Side-chain replacements in a minibinder against a MoaD/ThiS family protein

The target is a MoaD/ThiS family protein from Myxococcia.

Target sequence: MCWQTWRTILKVKASFFGPIKRPWPEQSRQLEVGEGCTVEQLLSGLGYSPQDMRRVAVVRNGKRASLGTGLEEGDDLRFVLLAGGG

Starting binder sequence: DEEEEEELEELRELYRAVRRRTYRYYLRLVRRTSNRRIRRRLRILYYTIVPDLVREAAEEGEEPTEAVEERLAREIARELEILFDDLEDLD

Co-folded model of the target and the binder:
């Protein structure tokens, strides 16, 4: 998991939008992740399945990003569920 | 209590104002496609992003001013535009 204490810790903001089960009650939260953590690894650590991830769009710092995108200090991550069938 | 109800009503008013500012743009996106599935997905996206961004602004302590309404409307329009192509790729 990308939360290991022996690596450089990055602070990122994560927000979840749409009809998706949220990992917390607030709309956004600051998270601490390890250097080298990707978007996919962050979501996996929050309990999202590969199926969940296929229906989620990631907007990083106002631009579309992929699941393989590496996180950087100060990233603003918006996870938007794109409904597949309603 | 009364403070919680006042905060909720303030949030609803911000939501309504932002929706009024963004609805015509949303309709323009709907008209870009004749695919009923994509239109349904866009409707779901629009009606979830607006309240979620409004809630985020409230969590950050932003006052419901015209400036905040305009900023949120621009963010919603940008998010919808960015994500429109992804609605086609879900199939």
């Amino acid at each position: 998991m990308c939360w290991q204490t022996w690596r450089t810790i990055l602070k990122v903001k994560a927000s979840f939008f749409g009809p998706i089960k949220r990992p917390w009650p607030e709309q956004s939260r600051q998270l601490e992740v390890g250097e080298g953590c990707t978007v996919e690894q962050l979501l996996s650590g929050l309990g999202y399945s590969p199926q969940d991830m296929r229906r989620v769009a990631v907007v990083r710092n106002g631009k579309r990003a992929s699941l393989g995108t590496g996180l950087e200090e100060g990233d603003d991550l918006r996870f938007v569920l794109l409904a597949g069938g309603g | 209590d009364e403070e919680e109800e006042e905060e909720l009503e303030e949030l609803r008013e911000l939501y309504r104002a932002v929706r009024r500012r963004t609805y015509r743009y949303y309709l323009r996106l709907v008209r870009r496609t004749s695919n009923r599935r994509i239109r349904r997905r866009l409707r779901i996206l629009y009606y979830t992003i607006v309240p979620d961004l409004v809630r985020e602004a409230a969590e950050e302590g932003e006052e419901p001013t015209e400036a905040v309404e305009e900023r949120l409307a621009r963010e919603i329009a940008r998010e919808l535009e960015i994500l429109f192509d992804d609605l086609e790729d879900l199939d």

Every structure and every effect on binding described here is a computed prediction, not a measurement.

Round 1 makes the replacement L90W in the binder, which is then predicted to hold the target about as tightly as the starting design, our first baseline. Leu90, on the binder's third helix, rests against target Leu82. Tryptophan keeps that contact, adds a hydrogen bond to the Leu82 backbone and reaches target Ala83. The extra contacts bring no clear benefit, and leucine stays.

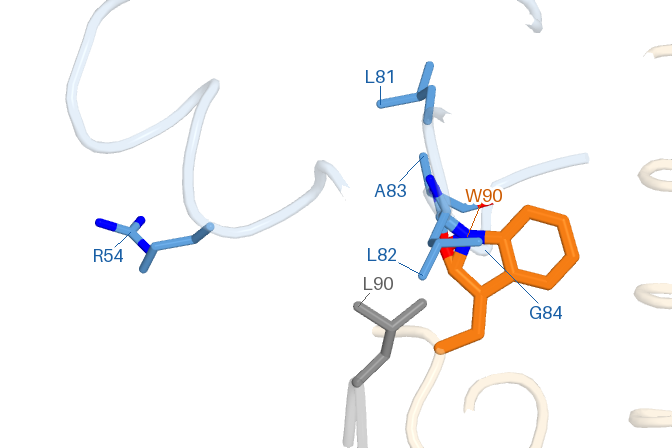
L90W beside target Leu82 and Ala83, with the old side chain in gray, the new one in orange and target residues in blue. Throughout, dashed lines are the polar contacts of just the one model drawn; only those that persist from model to model count as bonds in the text.

Round 2 combines R40I, R41K, E59D and L83M, and predicted binding drops sharply. In the baseline, binder Glu59 hydrogen bonds to the backbone of target Gln27 and Ser28, and binder Leu83 lies against target Val59 and Val80, while the two arginines make little or no contact. The variant cannot be placed reliably on the target, so the loss cannot be traced to any one replacement. None is kept.

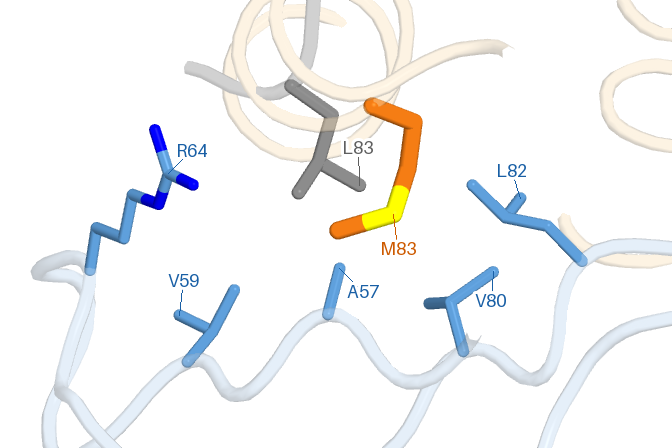
L83M with target Val59, Val80 and Leu82.

Round 3 sets L45M, L53I, E56Q and L90F against the baseline, and the computed outcome is negative for binding. On the binder's second helix, Leu53 ordinarily touches target Phe17, and Glu56 forms salt bridges with target Lys13 and Arg78. Glutamine lacks the charge for those bridges, which may matter, but the modelled complex is too uncertain to show new contacts. The set is discarded.

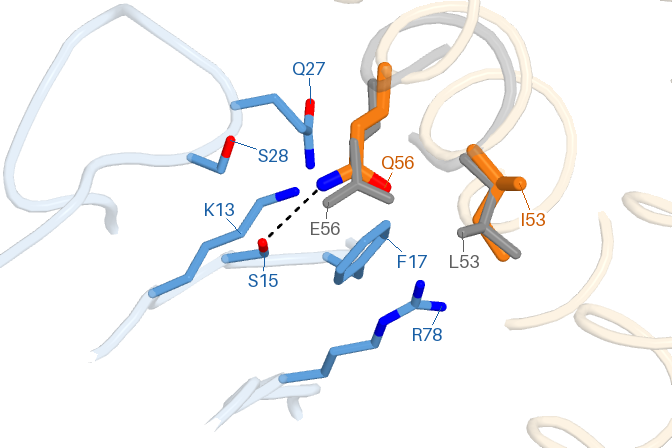
E56Q and L53I near target Lys13, Phe17 and Arg78.

Round 4 tries E79L alone, and predicted binding moves steeply upward. Glu79, on the binder's third helix, forms a salt bridge with target Arg78, whereas leucine settles against target Val59. The likely explanation is that this part of the target's strands suits a nonpolar neighbour better than a carboxylate, especially as target Arg78 still has binder Glu56 and Glu75 for partners. E79L enters the baseline.

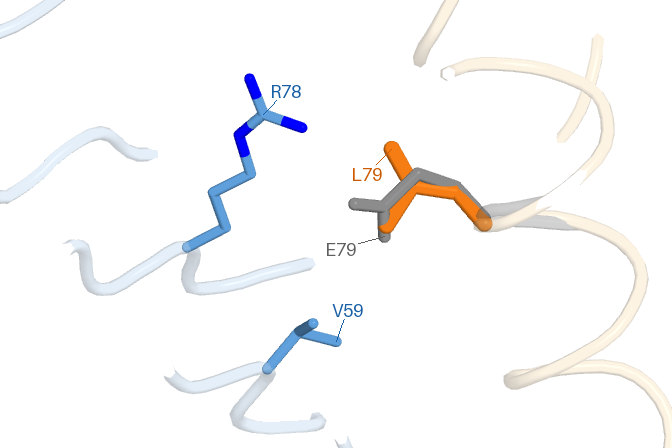
E79L with target Val59 and Arg78.

Round 5 pairs E59Q with L87M, and the expected consequence for complex formation is a large loss. Binder Gln59 hydrogen bonds to target Gln27 and Ser28 but gives up the glutamate's contact with target Glu26. Binder Met87 loses the leucine's faint touch on target Leu82, and binder Leu90 leaves that residue too. These modest shifts do not readily explain so large a loss. The baseline stands.

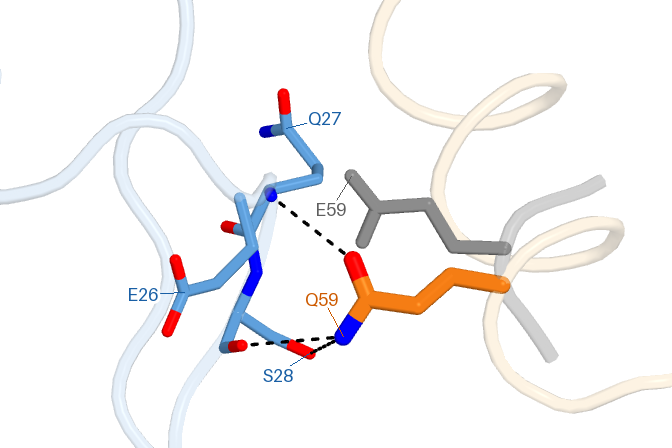
E59Q beside target Glu26, Gln27 and Ser28.

Round 6 introduces R40I, I49L, E56Y and L83K, and modelled binding goes far down. Binder Tyr56 spreads over target Ser15, Phe17 and their neighbours, at the cost of salt bridges to target Lys13 and Arg78. Binder Lys83 reaches the backbone of target Arg55 but brings a charge alongside the target's nonpolar Val80 and Leu82, and binder Leu79 loses target Val59. Any of these could contribute, and all four replacements are dropped.

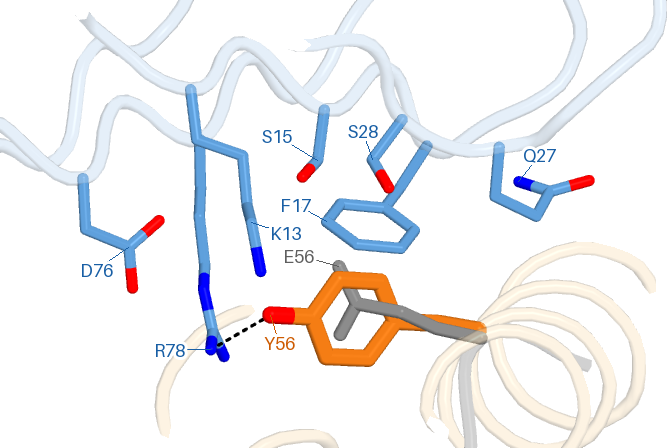
E56Y among target Lys13, Ser15, Phe17 and Arg78.

After L83A in round 7, the binder is predicted to grip the target about as firmly as the baseline does. Leucine here leans on target Val80, which alanine only grazes. Meanwhile binder Ile44 meets target Pro19, and binder Asp85 gains a salt bridge with target Arg64. Bulk at binder position 83 appears dispensable, perhaps because other contacts compensate, but with nothing gained the leucine remains.

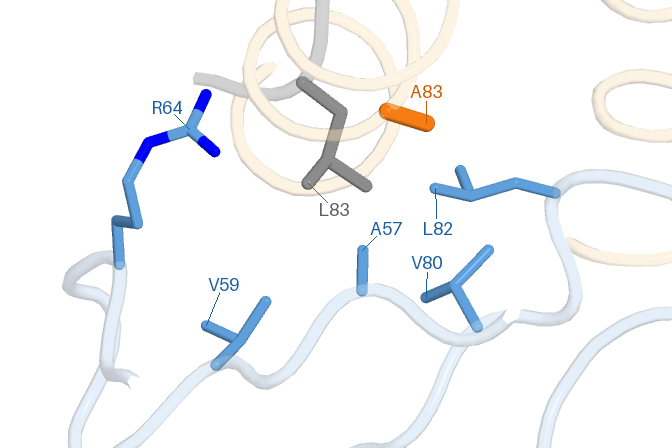
L83A near target Val59, Val80 and Leu82.

Given R40M, E56P, E60L and L90I in round 8, computed binding falls. Binder Pro56 still touches target Gln27, but the salt bridges from binder positions 56 and 60 to target Lys13 disappear, as does the one from 56 to target Arg78. Binder Ile90 preserves the contact with target Leu82. Lost charge pairing and proline's tendency to disturb a helix are both plausible causes. The baseline is unchanged.

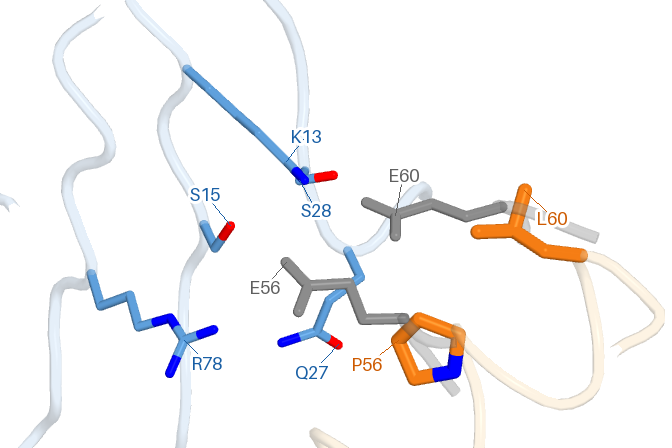
E56P and E60L with target Lys13, Gln27 and Arg78.

Round 9 compares E59Q plus A73V with the baseline, and the predicted result is unfavorable for binding. Binder Gln59 keeps a hydrogen bond to the backbone of target Gln27 and again loses target Glu26, while binder position 73 has no lasting contact before or after. Two losses now share E59Q, which casts suspicion on it, although neither isolates it. The pair is set aside.

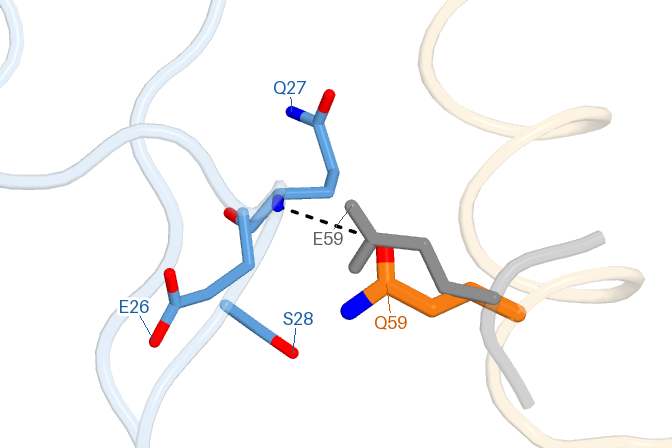
E59Q alongside target Glu26, Gln27 and Ser28.

Round 10 brings E75D, I76A, L87M and L90R, and the direction of predicted binding is upward. Binder Arg90 stays against target Leu82, as leucine did, and adds hydrogen bonds to the backbone of target Arg54 and Val56. Arginine may suit this spot because its long stem can cover a nonpolar surface while its tip donates hydrogen bonds. Binder Met87 now also rests on target Leu82, binder Asp75 retains the bridge to target Arg78, and binder Asp89 gains one to target Arg64. The credit belongs to the group, and all four join the baseline.

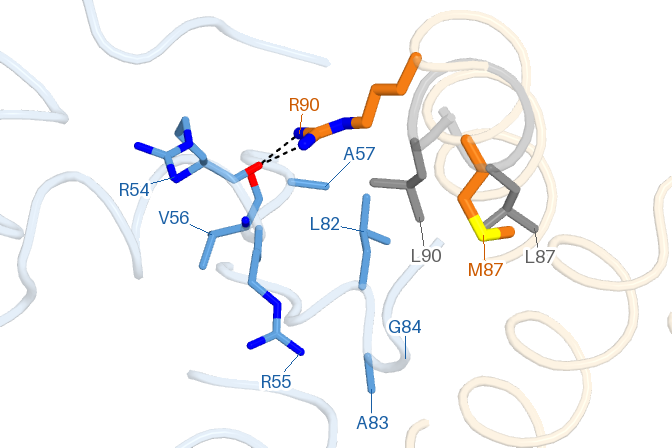
L90R and L87M with target Arg54, Val56 and Leu82.

Round 11 applies L53F, E56D, E59D and L83S, with no clear difference expected in complex formation. Binder Phe53 keeps target Phe17 and extends to target Arg78. The shorter binder Asp56 trades its salt bridges for a hydrogen bond to target Ser28, binder Asp59 still reaches the backbone of target Gln27, and binder Ser83 scarcely meets the target. Gains may offset losses, and the bridges to target Lys13, all absent here, seem not to be essential. Nothing is carried forward.

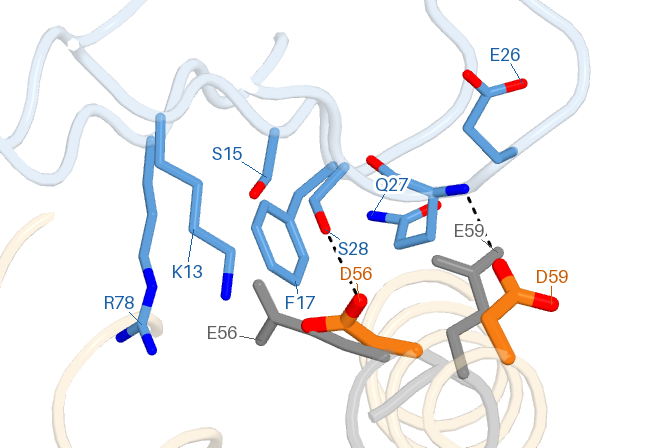
E56D and E59D near target Lys13, Gln27, Ser28 and Arg78.

With I49W in round 12, modelled binding goes down a long way. Both isoleucine and tryptophan touch target Phe17 from the binder's second helix, so the contacts do not explain the result. The large indole ring may simply fit poorly in this space. Binder Ile49 stays.

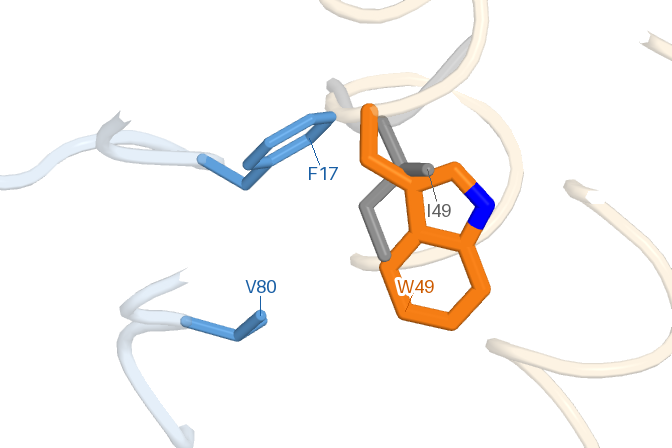
I49W beside target Phe17 and Val80.

After L53I and D86V in round 13, the binder is predicted to hold the target more tightly than the baseline does. Binder Ile53 touches target Phe17, as leucine did. Binder Val86 gives up the aspartate's salt bridge with target Arg64 but stays against that residue and also meets target Ala57 and Leu82. As at binder position 79, nonpolar contact may be worth more than the charge pair. Binder Leu79 also gains target Phe17, however, and the two replacements cannot be judged separately. Both enter the baseline.

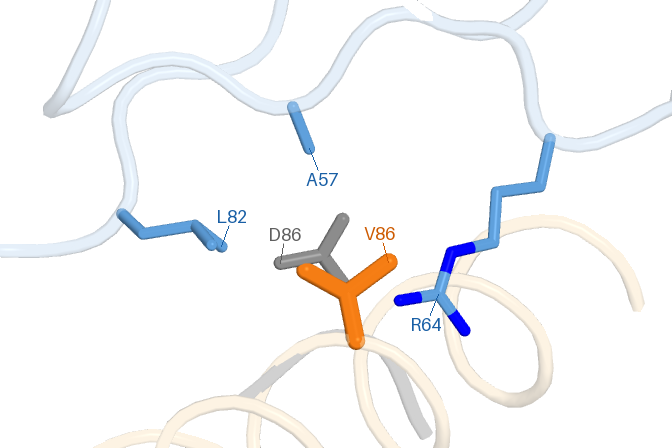
D86V among target Ala57, Arg64 and Leu82.

Given D52W in round 14, computed binding drops steeply. Asp52, on the binder's second helix, forms a salt bridge with target Arg22 and a hydrogen bond to the backbone of target Gly18. Tryptophan lies against target Phe17, Arg22 and Gln27 and makes a backbone hydrogen bond with Gln27, but loses both original polar links. Binder Ile53 also parts from target Phe17. A broad ring seems a poor substitute for a well-placed carboxylate, and the aspartate is retained.

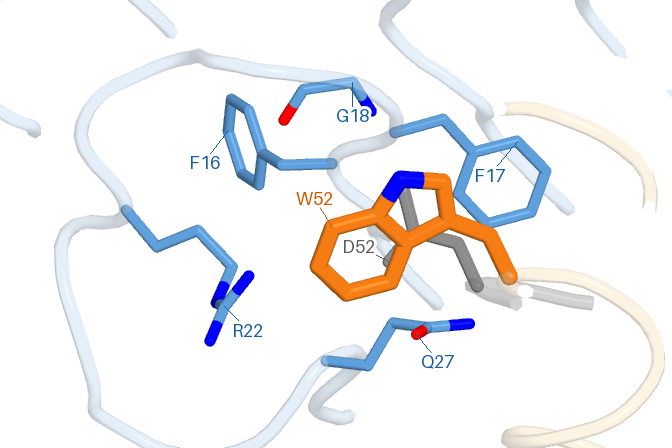
D52W with target Phe17, Gly18, Arg22 and Gln27.

Round 15 weighs D52F against the same baseline, and the computed outcome is strongly negative for binding. Phenylalanine touches target Phe17 and Gln27, but the links to target Gly18 and Arg22 vanish again, along with binder Ile53's contact. Two rings giving the same pattern strengthen the inference that this target loop favors a small acidic partner. Binder Asp52 remains.

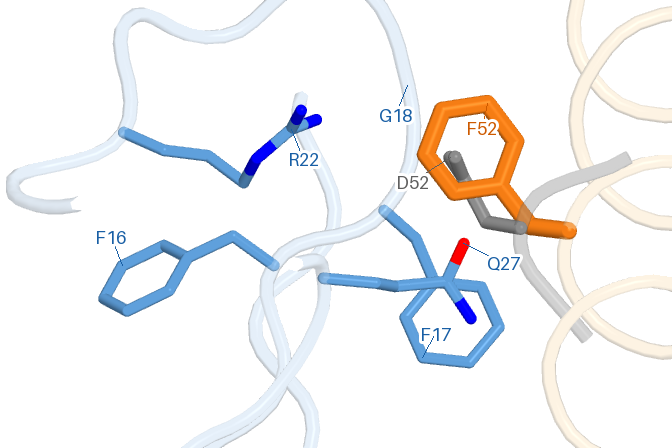
D52F with target Phe17, Gly18, Arg22 and Gln27.

Round 16 makes the replacement I53D, and predicted binding heads sharply downward. Binder Ile53 offers a nonpolar surface to target Phe17, and with aspartate there no dependable arrangement of the complex emerges. Burying a carboxylate against an aromatic ring is probably costly, which fits the acceptance of leucine, isoleucine and phenylalanine here in other designs. Isoleucine is kept.

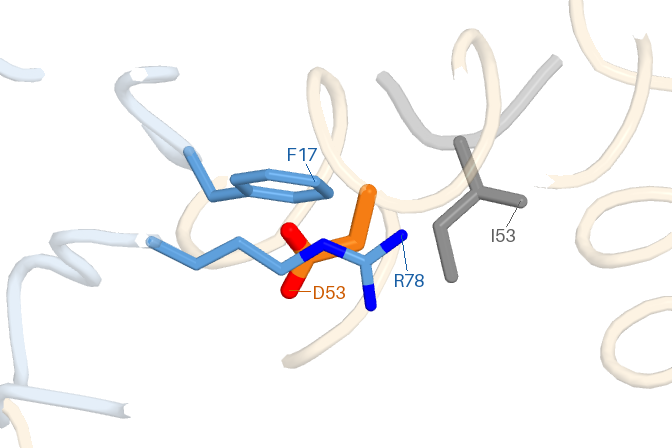
I53D laid onto the earlier design's pose, with target Phe17 and Arg78.

Round 17 combines D52K, R55L, E59F and V86F, and the predicted consequence is a heavy loss in complex formation. Binder Lys52 puts a positive charge near target Arg22, where a salt bridge used to be. Binder Leu55 and Phe59 lose their predecessors' hold on target Gln27, while binder Phe86 keeps the valine's partners. Charge repulsion is a likely contributor, though its share is unknown. None of the four is adopted.

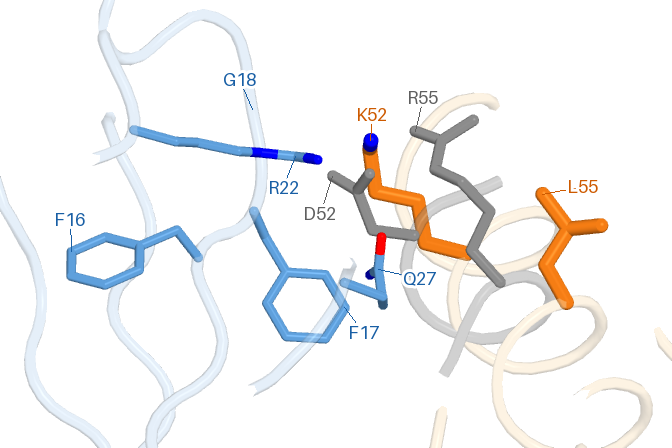
D52K and R55L near target Phe17, Arg22 and Gln27.

With L79Y in round 18, expected binding goes down greatly. Binder Leu79 sits among target Phe17, Val59 and Val80. Tyrosine keeps only Val59 of these and hydrogen bonds to target Arg78, which loses its salt bridge with binder Asp75. Glutamate and tyrosine both engage that arginine and both fare much worse than leucine, suggesting that this position serves best by covering the nonpolar patch. Leucine stays.

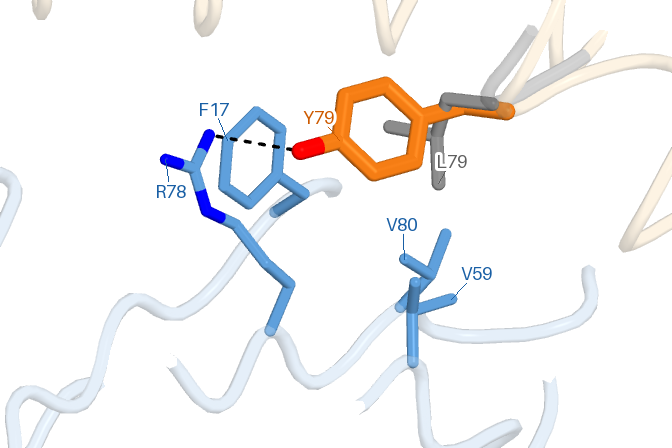
L79Y among target Phe17, Val59, Arg78 and Val80.

The best design overall is the baseline set in round 13. It carries L53I, E75D, I76A, E79L, D86V, L87M and L90R, has a confidently modelled interface, and is predicted to bind far better than the starting design.

Final binder sequence: DEEEEEELEELRELYRAVRRRTYRYYLRLVRRTSNRRIRRRLRILYYTIVPDIVREAAEEGEEPTEAVEERLARDAARLLEILFDVMEDRD

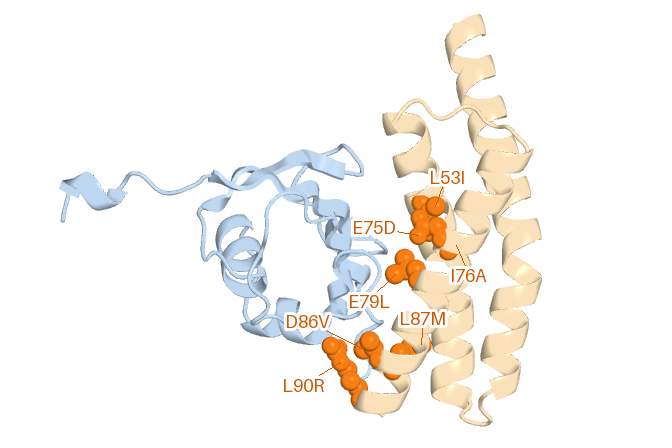
The whole final complex, with the target in pale blue, the binder in pale orange and side chains that differ from the start as orange spheres.

The predictions favor a binder that covers the target's Phe17, Ala57, Val59, Val80 and Leu82 with moderately sized nonpolar side chains. Leucine at binder position 79 has the clearest support, followed by a nonpolar residue at 53. Binder Val86 and Met87 extend this surface, though each arrives with other replacements, and binder position 83 tolerates a small side chain.

Around that surface, the favored designs match the target's charges and exposed backbone. Binder Asp52 pairs with target Arg22 and Gly18, acids at binder positions 56 and 75 face target Arg78, and binder Asp89 meets target Arg64. Binder Glu59 bonds to the target backbone at Gln27 and Ser28, and binder Arg90 does so at Arg54 and Val56.

On the binder, the predictions argue against tryptophan at 49, aromatic rings at 52, aspartate at 53, and glutamate or tyrosine at 79. Lysine at 52 or 83, proline at 56 and glutamine at 59 are also suspect, on the weaker evidence of combined replacements.